Mutating a minibinder against a DUF1499 protein

This site on the DUF1499 domain-containing protein from Epibacterium ulvae posed a mixed chemical problem. Aromatic side chains lay among charged groups and loop backbone, so a binder had to cover greasy surface while accommodating polar atoms that would otherwise face water.

Target sequence: MANRLGGFGTAAALVLSVGLFVPRLLPSNPDDWHKKTEFDADQTLTGGVYRILPEKAQRLMQFAAIAGQDSATTVLAGSIESGMVTFVSRSKVFGFPDYTTVWQDGADLKIHARLRFGYKDFGVNAARVDEWIAQLNAL

Starting binder, 83 residues: MLSKEDYDKLIKLLESIKESASPEDKEIIELLIEFVKEVRDNPDMSDKAKEVVIKIARAIDGGYGLEEYLEELREMIEEVYNQ

Nothing was measured in a lab: the structures were predicted, and each effect was judged from the computed interface.

1. E72D, in the binder's helix 4, left predicted binding about unchanged. Glu72 had rested against target Lys120 and formed a salt bridge with it, whereas the shorter aspartate hardly reached it. That ion pair apparently contributed little, and the starting design remained the running best.

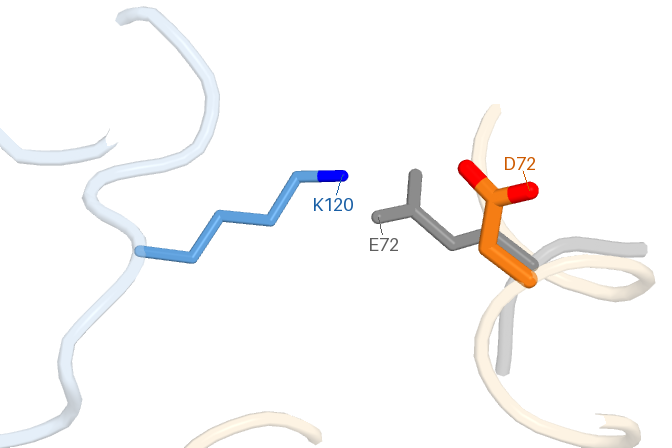
E72D beside target Lys120, with the old side chain gray, the new one orange and target residues blue. The close-ups each come from a single predicted structure, whose polar contacts are dashed; the text goes by what most predictions agree on, which may be fewer bonds.

2. With R58L, in helix 3, the modelled interface deteriorated sharply. Arg58 had lain against target Phe96, Leu115 and Phe122, paired with Asp98 and hydrogen-bonded to the Phe117 backbone. Leucine could supply neither polar interaction, a plausible cause, although the mutant could not be placed reliably enough to read its contacts.

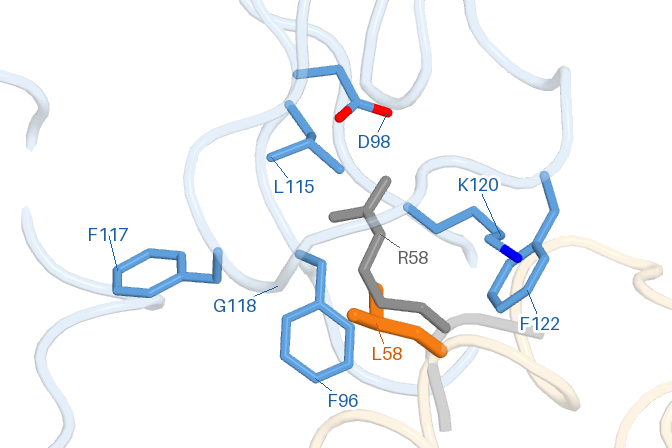
R58L among target Phe96, Asp98, Leu115, Phe117 and Phe122.

3. L73F, in helix 4, made no real difference to predicted binding. Phenylalanine settled against target Phe122, which leucine had only grazed, and binder Tyr64 reached target Val124, but binder Glu72 stopped packing against target Lys120. The gains and the loss may have cancelled, and Leu73 stayed.

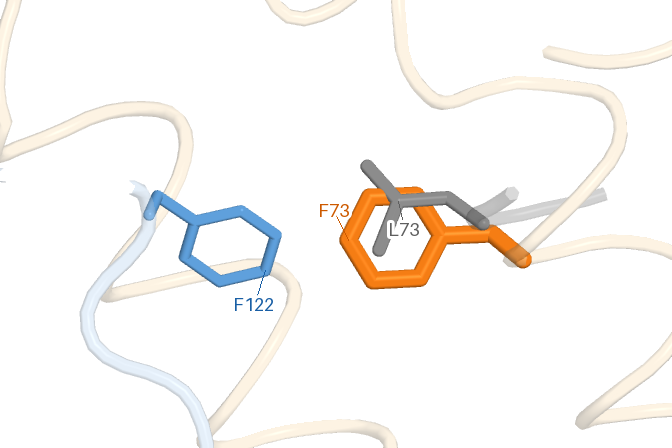
L73F next to target Phe122.

4. E51Q, in helix 3, improved the modelled interface and became the running best. Glu51 had no lasting target contact, and glutamine merely brushed target Gly118. Binder Asp61 even lost its hydrogen bond to the target's Lys92 backbone and its packing against Phe94. Removing a negative charge may have helped, but the contacts did not explain the gain.

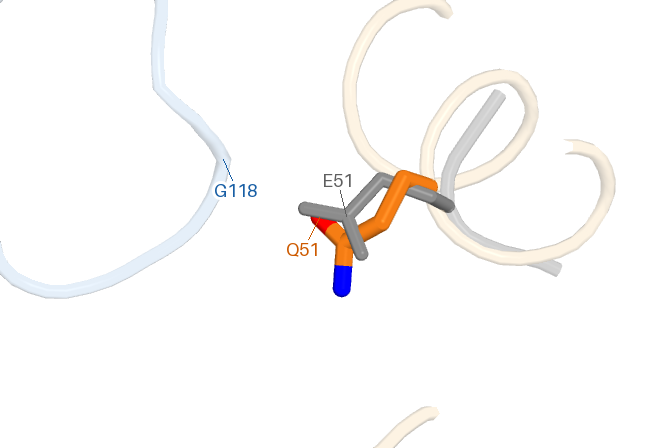
E51Q near target Gly118.

5. Predicted binding was greatly reduced by D61S, in helix 3. Asp61 had nestled against target Ser91 and Val93, hydrogen-bonding to Ser91 and to the backbone of Val93 and Phe94. Serine only skimmed Ser91 and Phe94. A carboxylate can accept hydrogen bonds from several directions, and the short, neutral serine probably could not hold this loop in the same way.

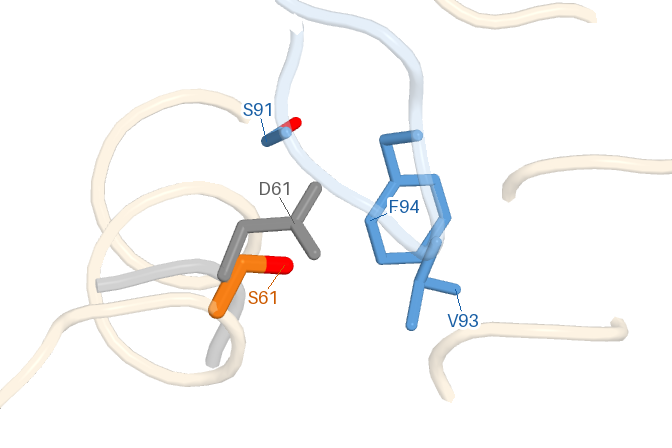
D61S with target Ser91, Val93 and Phe94, the old binder laid onto the new pose.

6. D61M also made the modelled interface deteriorate severely. No trustworthy bound arrangement emerged, so the new contacts were unknown. Methionine had ample length but no carboxylate for target Ser91 and the adjoining backbone, suggesting that reach alone could not replace aspartate's chemistry. Asp61 was retained.

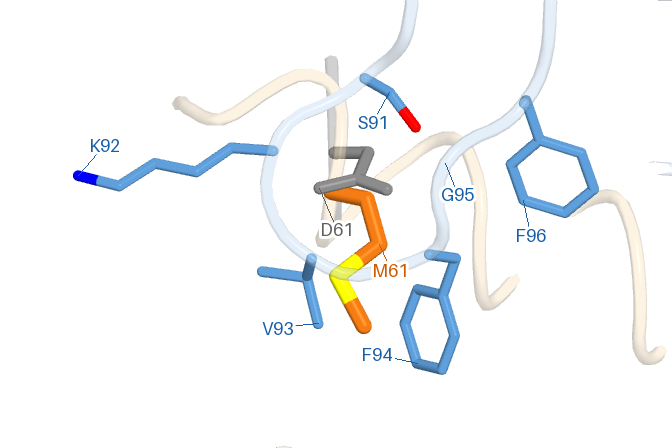
D61M laid onto the earlier design's pose, beside target residues Ser91 through Phe96.

7. A59Y, in helix 3, reduced predicted binding by a wide margin. Tyrosine touched target Phe122 just as alanine had, but binder Lys55 and Arg58 both lost that ring, and Arg58 also lost target Leu115. The bulky side chain seemingly crowded out its neighbours, and added contacts with target Pro23 and Phe94 did not compensate.

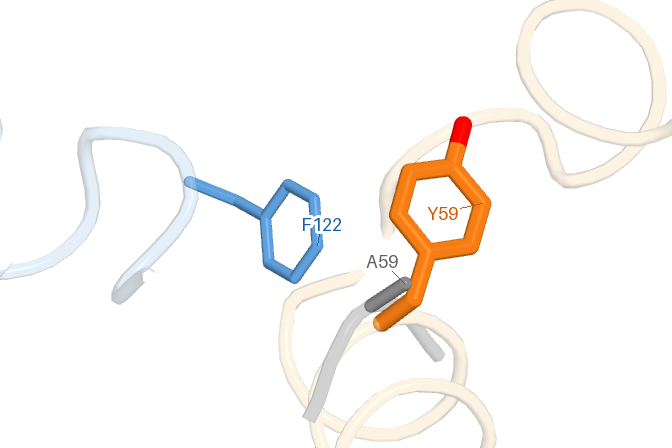
A59Y against target Phe122.

8. With K55V, in helix 3, predicted binding was improved, and the mutation joined E51Q in the running best. Valine kept lysine's contacts with target Tyr119 and Phe122. Binder Gln51 now met target Tyr119, binder Ile54 met target Phe117, and binder Lys9 hydrogen-bonded to the target's Val93 backbone, while binder Tyr64 left target Gly123. A compact, uncharged side chain may have let the helix sit more snugly against the aromatic loop.

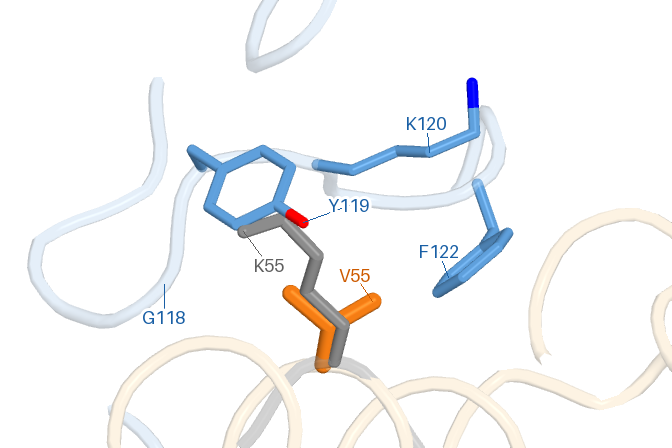
K55V with target Gly118, Tyr119, Lys120 and Phe122.

9. The modelled interface held steady with K48R, earlier in helix 3. Neither lysine nor arginine engaged the target consistently, and the charge was conserved. Binder Asp61 regained its packing against target Phe94 without evident benefit, so the mutation was not carried forward.

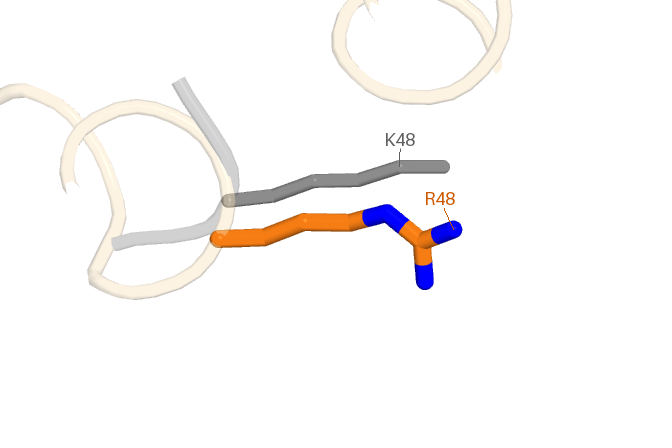
K48R, with no target residue close enough to draw.

10. D6R, in helix 1, reduced predicted binding. Asp6 had formed a salt bridge with target Arg24, whereas arginine made only glancing contact with target Leu25 and Phe94. The backbone hydrogen bond from binder Met1 to target Arg24 disappeared too. Losing the charge pair probably loosened the binder's N-terminal end.

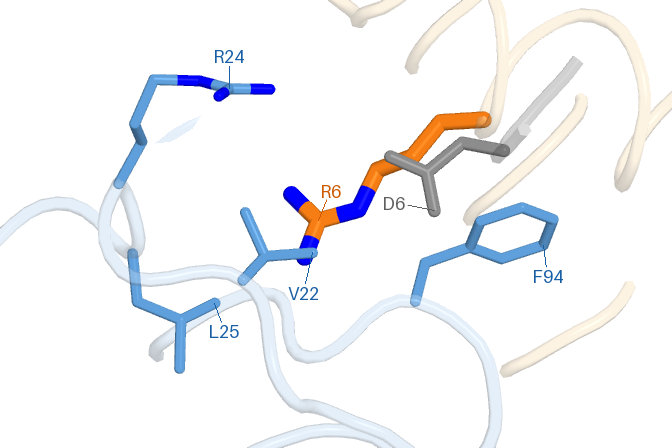
D6R near target Val22, Arg24, Leu25 and Phe94.

11. Y64A, in the loop between helices 3 and 4, left predicted binding essentially unchanged. The tyrosine had been just within reach of target Phe122 and Ala127, and alanine made no persistent contact. The ring looked dispensable, but removing it brought no advantage, so the running best stood.

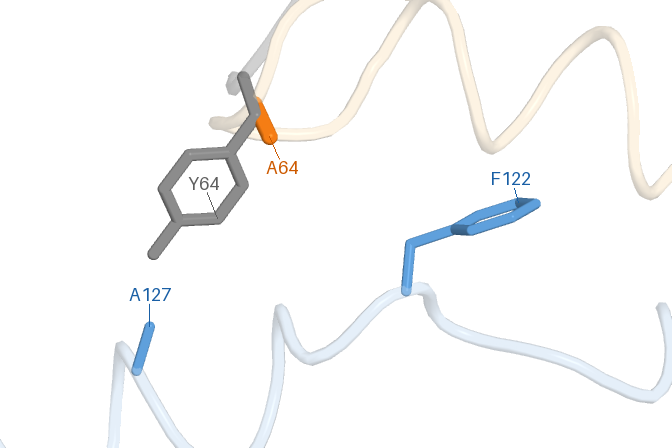
Y64A near target Phe122 and Ala127.

12. The modelled interface deteriorated greatly with R58Y. Tyrosine still contacted target Phe96, Leu115 and Asp121, added Val124 and hydrogen-bonded to Asp98. Gone, however, were arginine's salt bridge, its contact with target Phe122 and its hydrogen bonds to the backbone of Phe117 and Lys120. Binder Lys9 also lost its bond to target Val93. Together with the leucine mutant, this suggested that filling the space was insufficient without arginine's charge and hydrogen-bond donors.

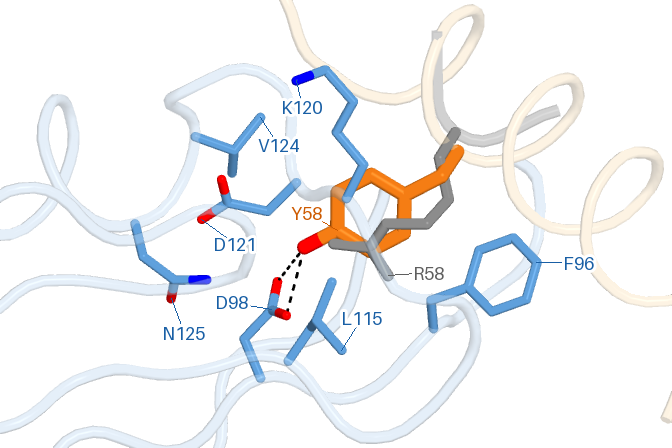
R58Y among target Phe96, Asp98, Leu115, Asp121 and Val124.

13. E5D, in helix 1, had no appreciable effect on predicted binding and was not kept. Neither acid had a stable partner on the target, so shortening the side chain presumably disturbed little.

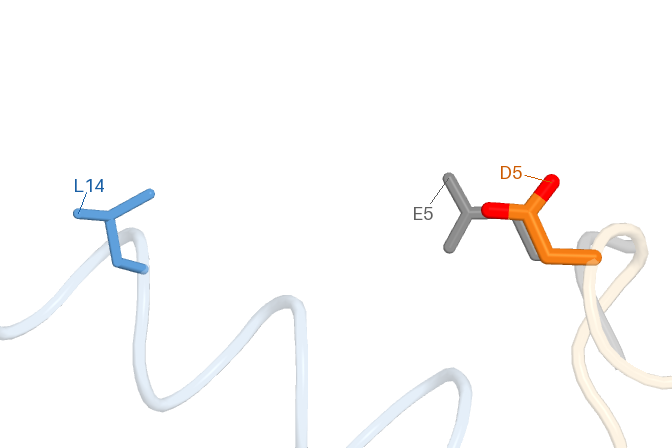
E5D with target Leu14.

14. After I28V, in helix 2, the modelled interface was much the same. Neither residue made sustained contact with the target, and the binder seemed to tolerate the smaller side chain. The running best kept Ile28.

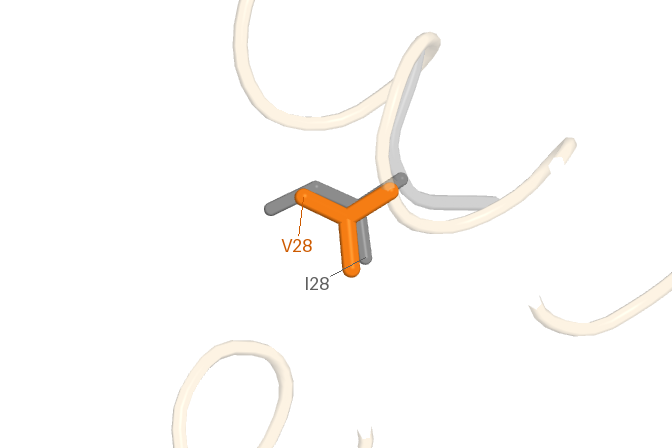
I28V, with no target residue near enough to be shown.

15. Predicted binding was reduced with I54Q, in helix 3. Ile54 had fitted against target Phe96, Phe117 and Gly118. Glutamine kept Phe96 and hydrogen-bonded to the Gly118 backbone, but lost Phe117. Although binder Val55 and Arg58 also gained contact with that glycine, the additions apparently did not repay the lost hydrophobic packing.

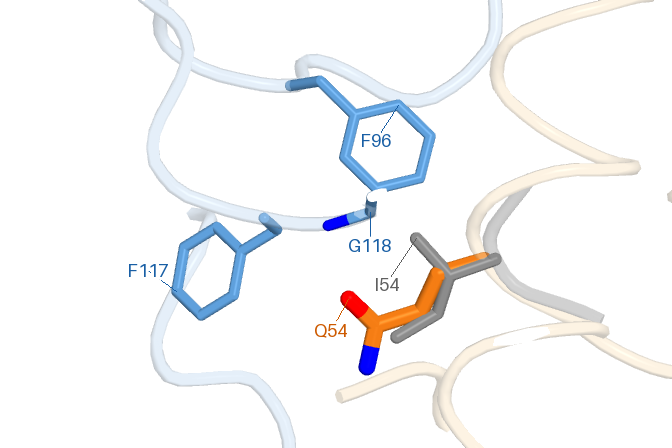
I54Q beside target Phe96, Phe117 and Gly118.

16. M1D, at the binder's N-terminus, left the modelled interface about level with the running best and was not adopted. Met1 had leaned on target Phe117 and hydrogen-bonded through its backbone to target Arg24. Aspartate only grazed those residues, along with target Phe21 and Pro23, suggesting that the terminal contacts mattered little.

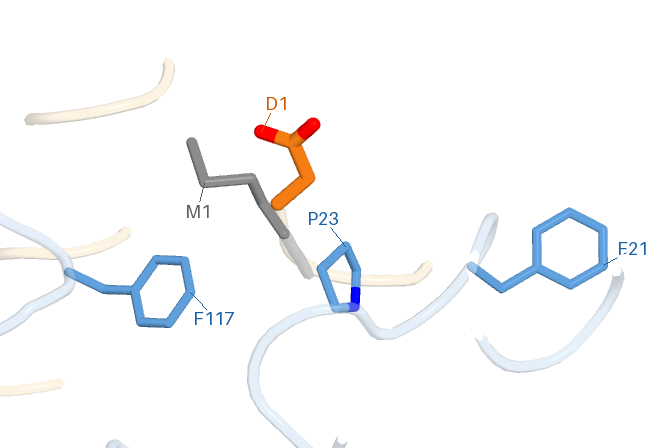
M1D near target Phe21, Pro23 and Phe117.

17. D6Q caused the modelled interface to deteriorate. Glutamine lay against target Phe21 instead of pairing with Arg24, and binder Met1 again lost its hydrogen bond. Extra packing by binder Asp61 and Tyr64 did not make up the difference. Since neutral and positive replacements both fared worse, the missing salt bridge was the likeliest common cause.

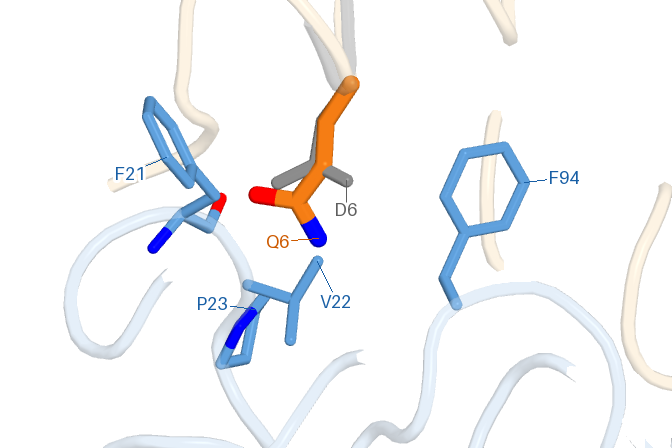
D6Q with target Phe21, Val22, Pro23 and Phe94, the old binder laid onto the new pose.

18. With I54S, predicted binding was heavily reduced. Serine retained target Phe96 but lost Phe117 and Gly118, and new packing by binder Asp61 and Tyr64 did not rescue it. Being small as well as polar, serine probably left more of this aromatic patch uncovered than glutamine had.

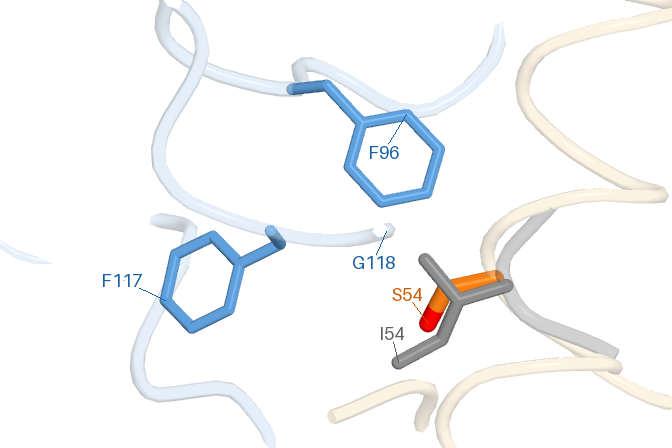
I54S beside target Phe96, Phe117 and Gly118.

The best design overall was E51Q+K55V. Its interface was confidently modelled, and its predicted binding was greatly improved over the start.

Final sequence: MLSKEDYDKLIKLLESIKESASPEDKEIIELLIEFVKEVRDNPDMSDKAKQVVIVIARAIDGGYGLEEYLEELREMIEEVYNQ

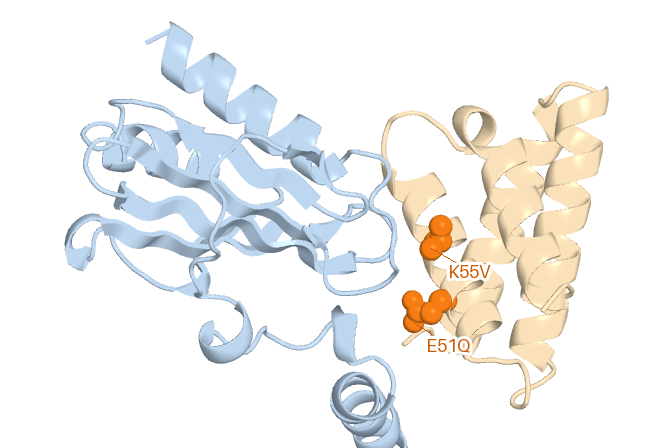
The final complex, with the target pale blue, the binder pale orange and the E51Q+K55V side chains as orange spheres.

For this target, the predictions favored an interface carried by binder helix 3 and its charged anchors. Position 58 called for arginine, to pair with target Asp98 and bond to the nearby loop backbone. Position 61 called for aspartate, to engage target Ser91 and the backbone from Lys92 to Phe94.

Around those anchors, they favored nonpolar binder side chains of suitable size: isoleucine at 54 against target Phe96 and Phe117, valine at 55 against target Tyr119 and Phe122, and alanine at 59 beside that same Phe122. Neutral glutamine was preferred to glutamate at 51. On helix 1, an acid at 6 suited target Arg24, while binder Lys9, Leu10 and Leu13 covered target Phe94, though those positions were never mutated.

The models argued against removing the charges at binder positions 6, 58 and 61, putting a polar residue at 54, or placing a bulky ring at 59. They were largely indifferent to the substitutions tried at 1, 5, 28, 48, 64, 72 and 73.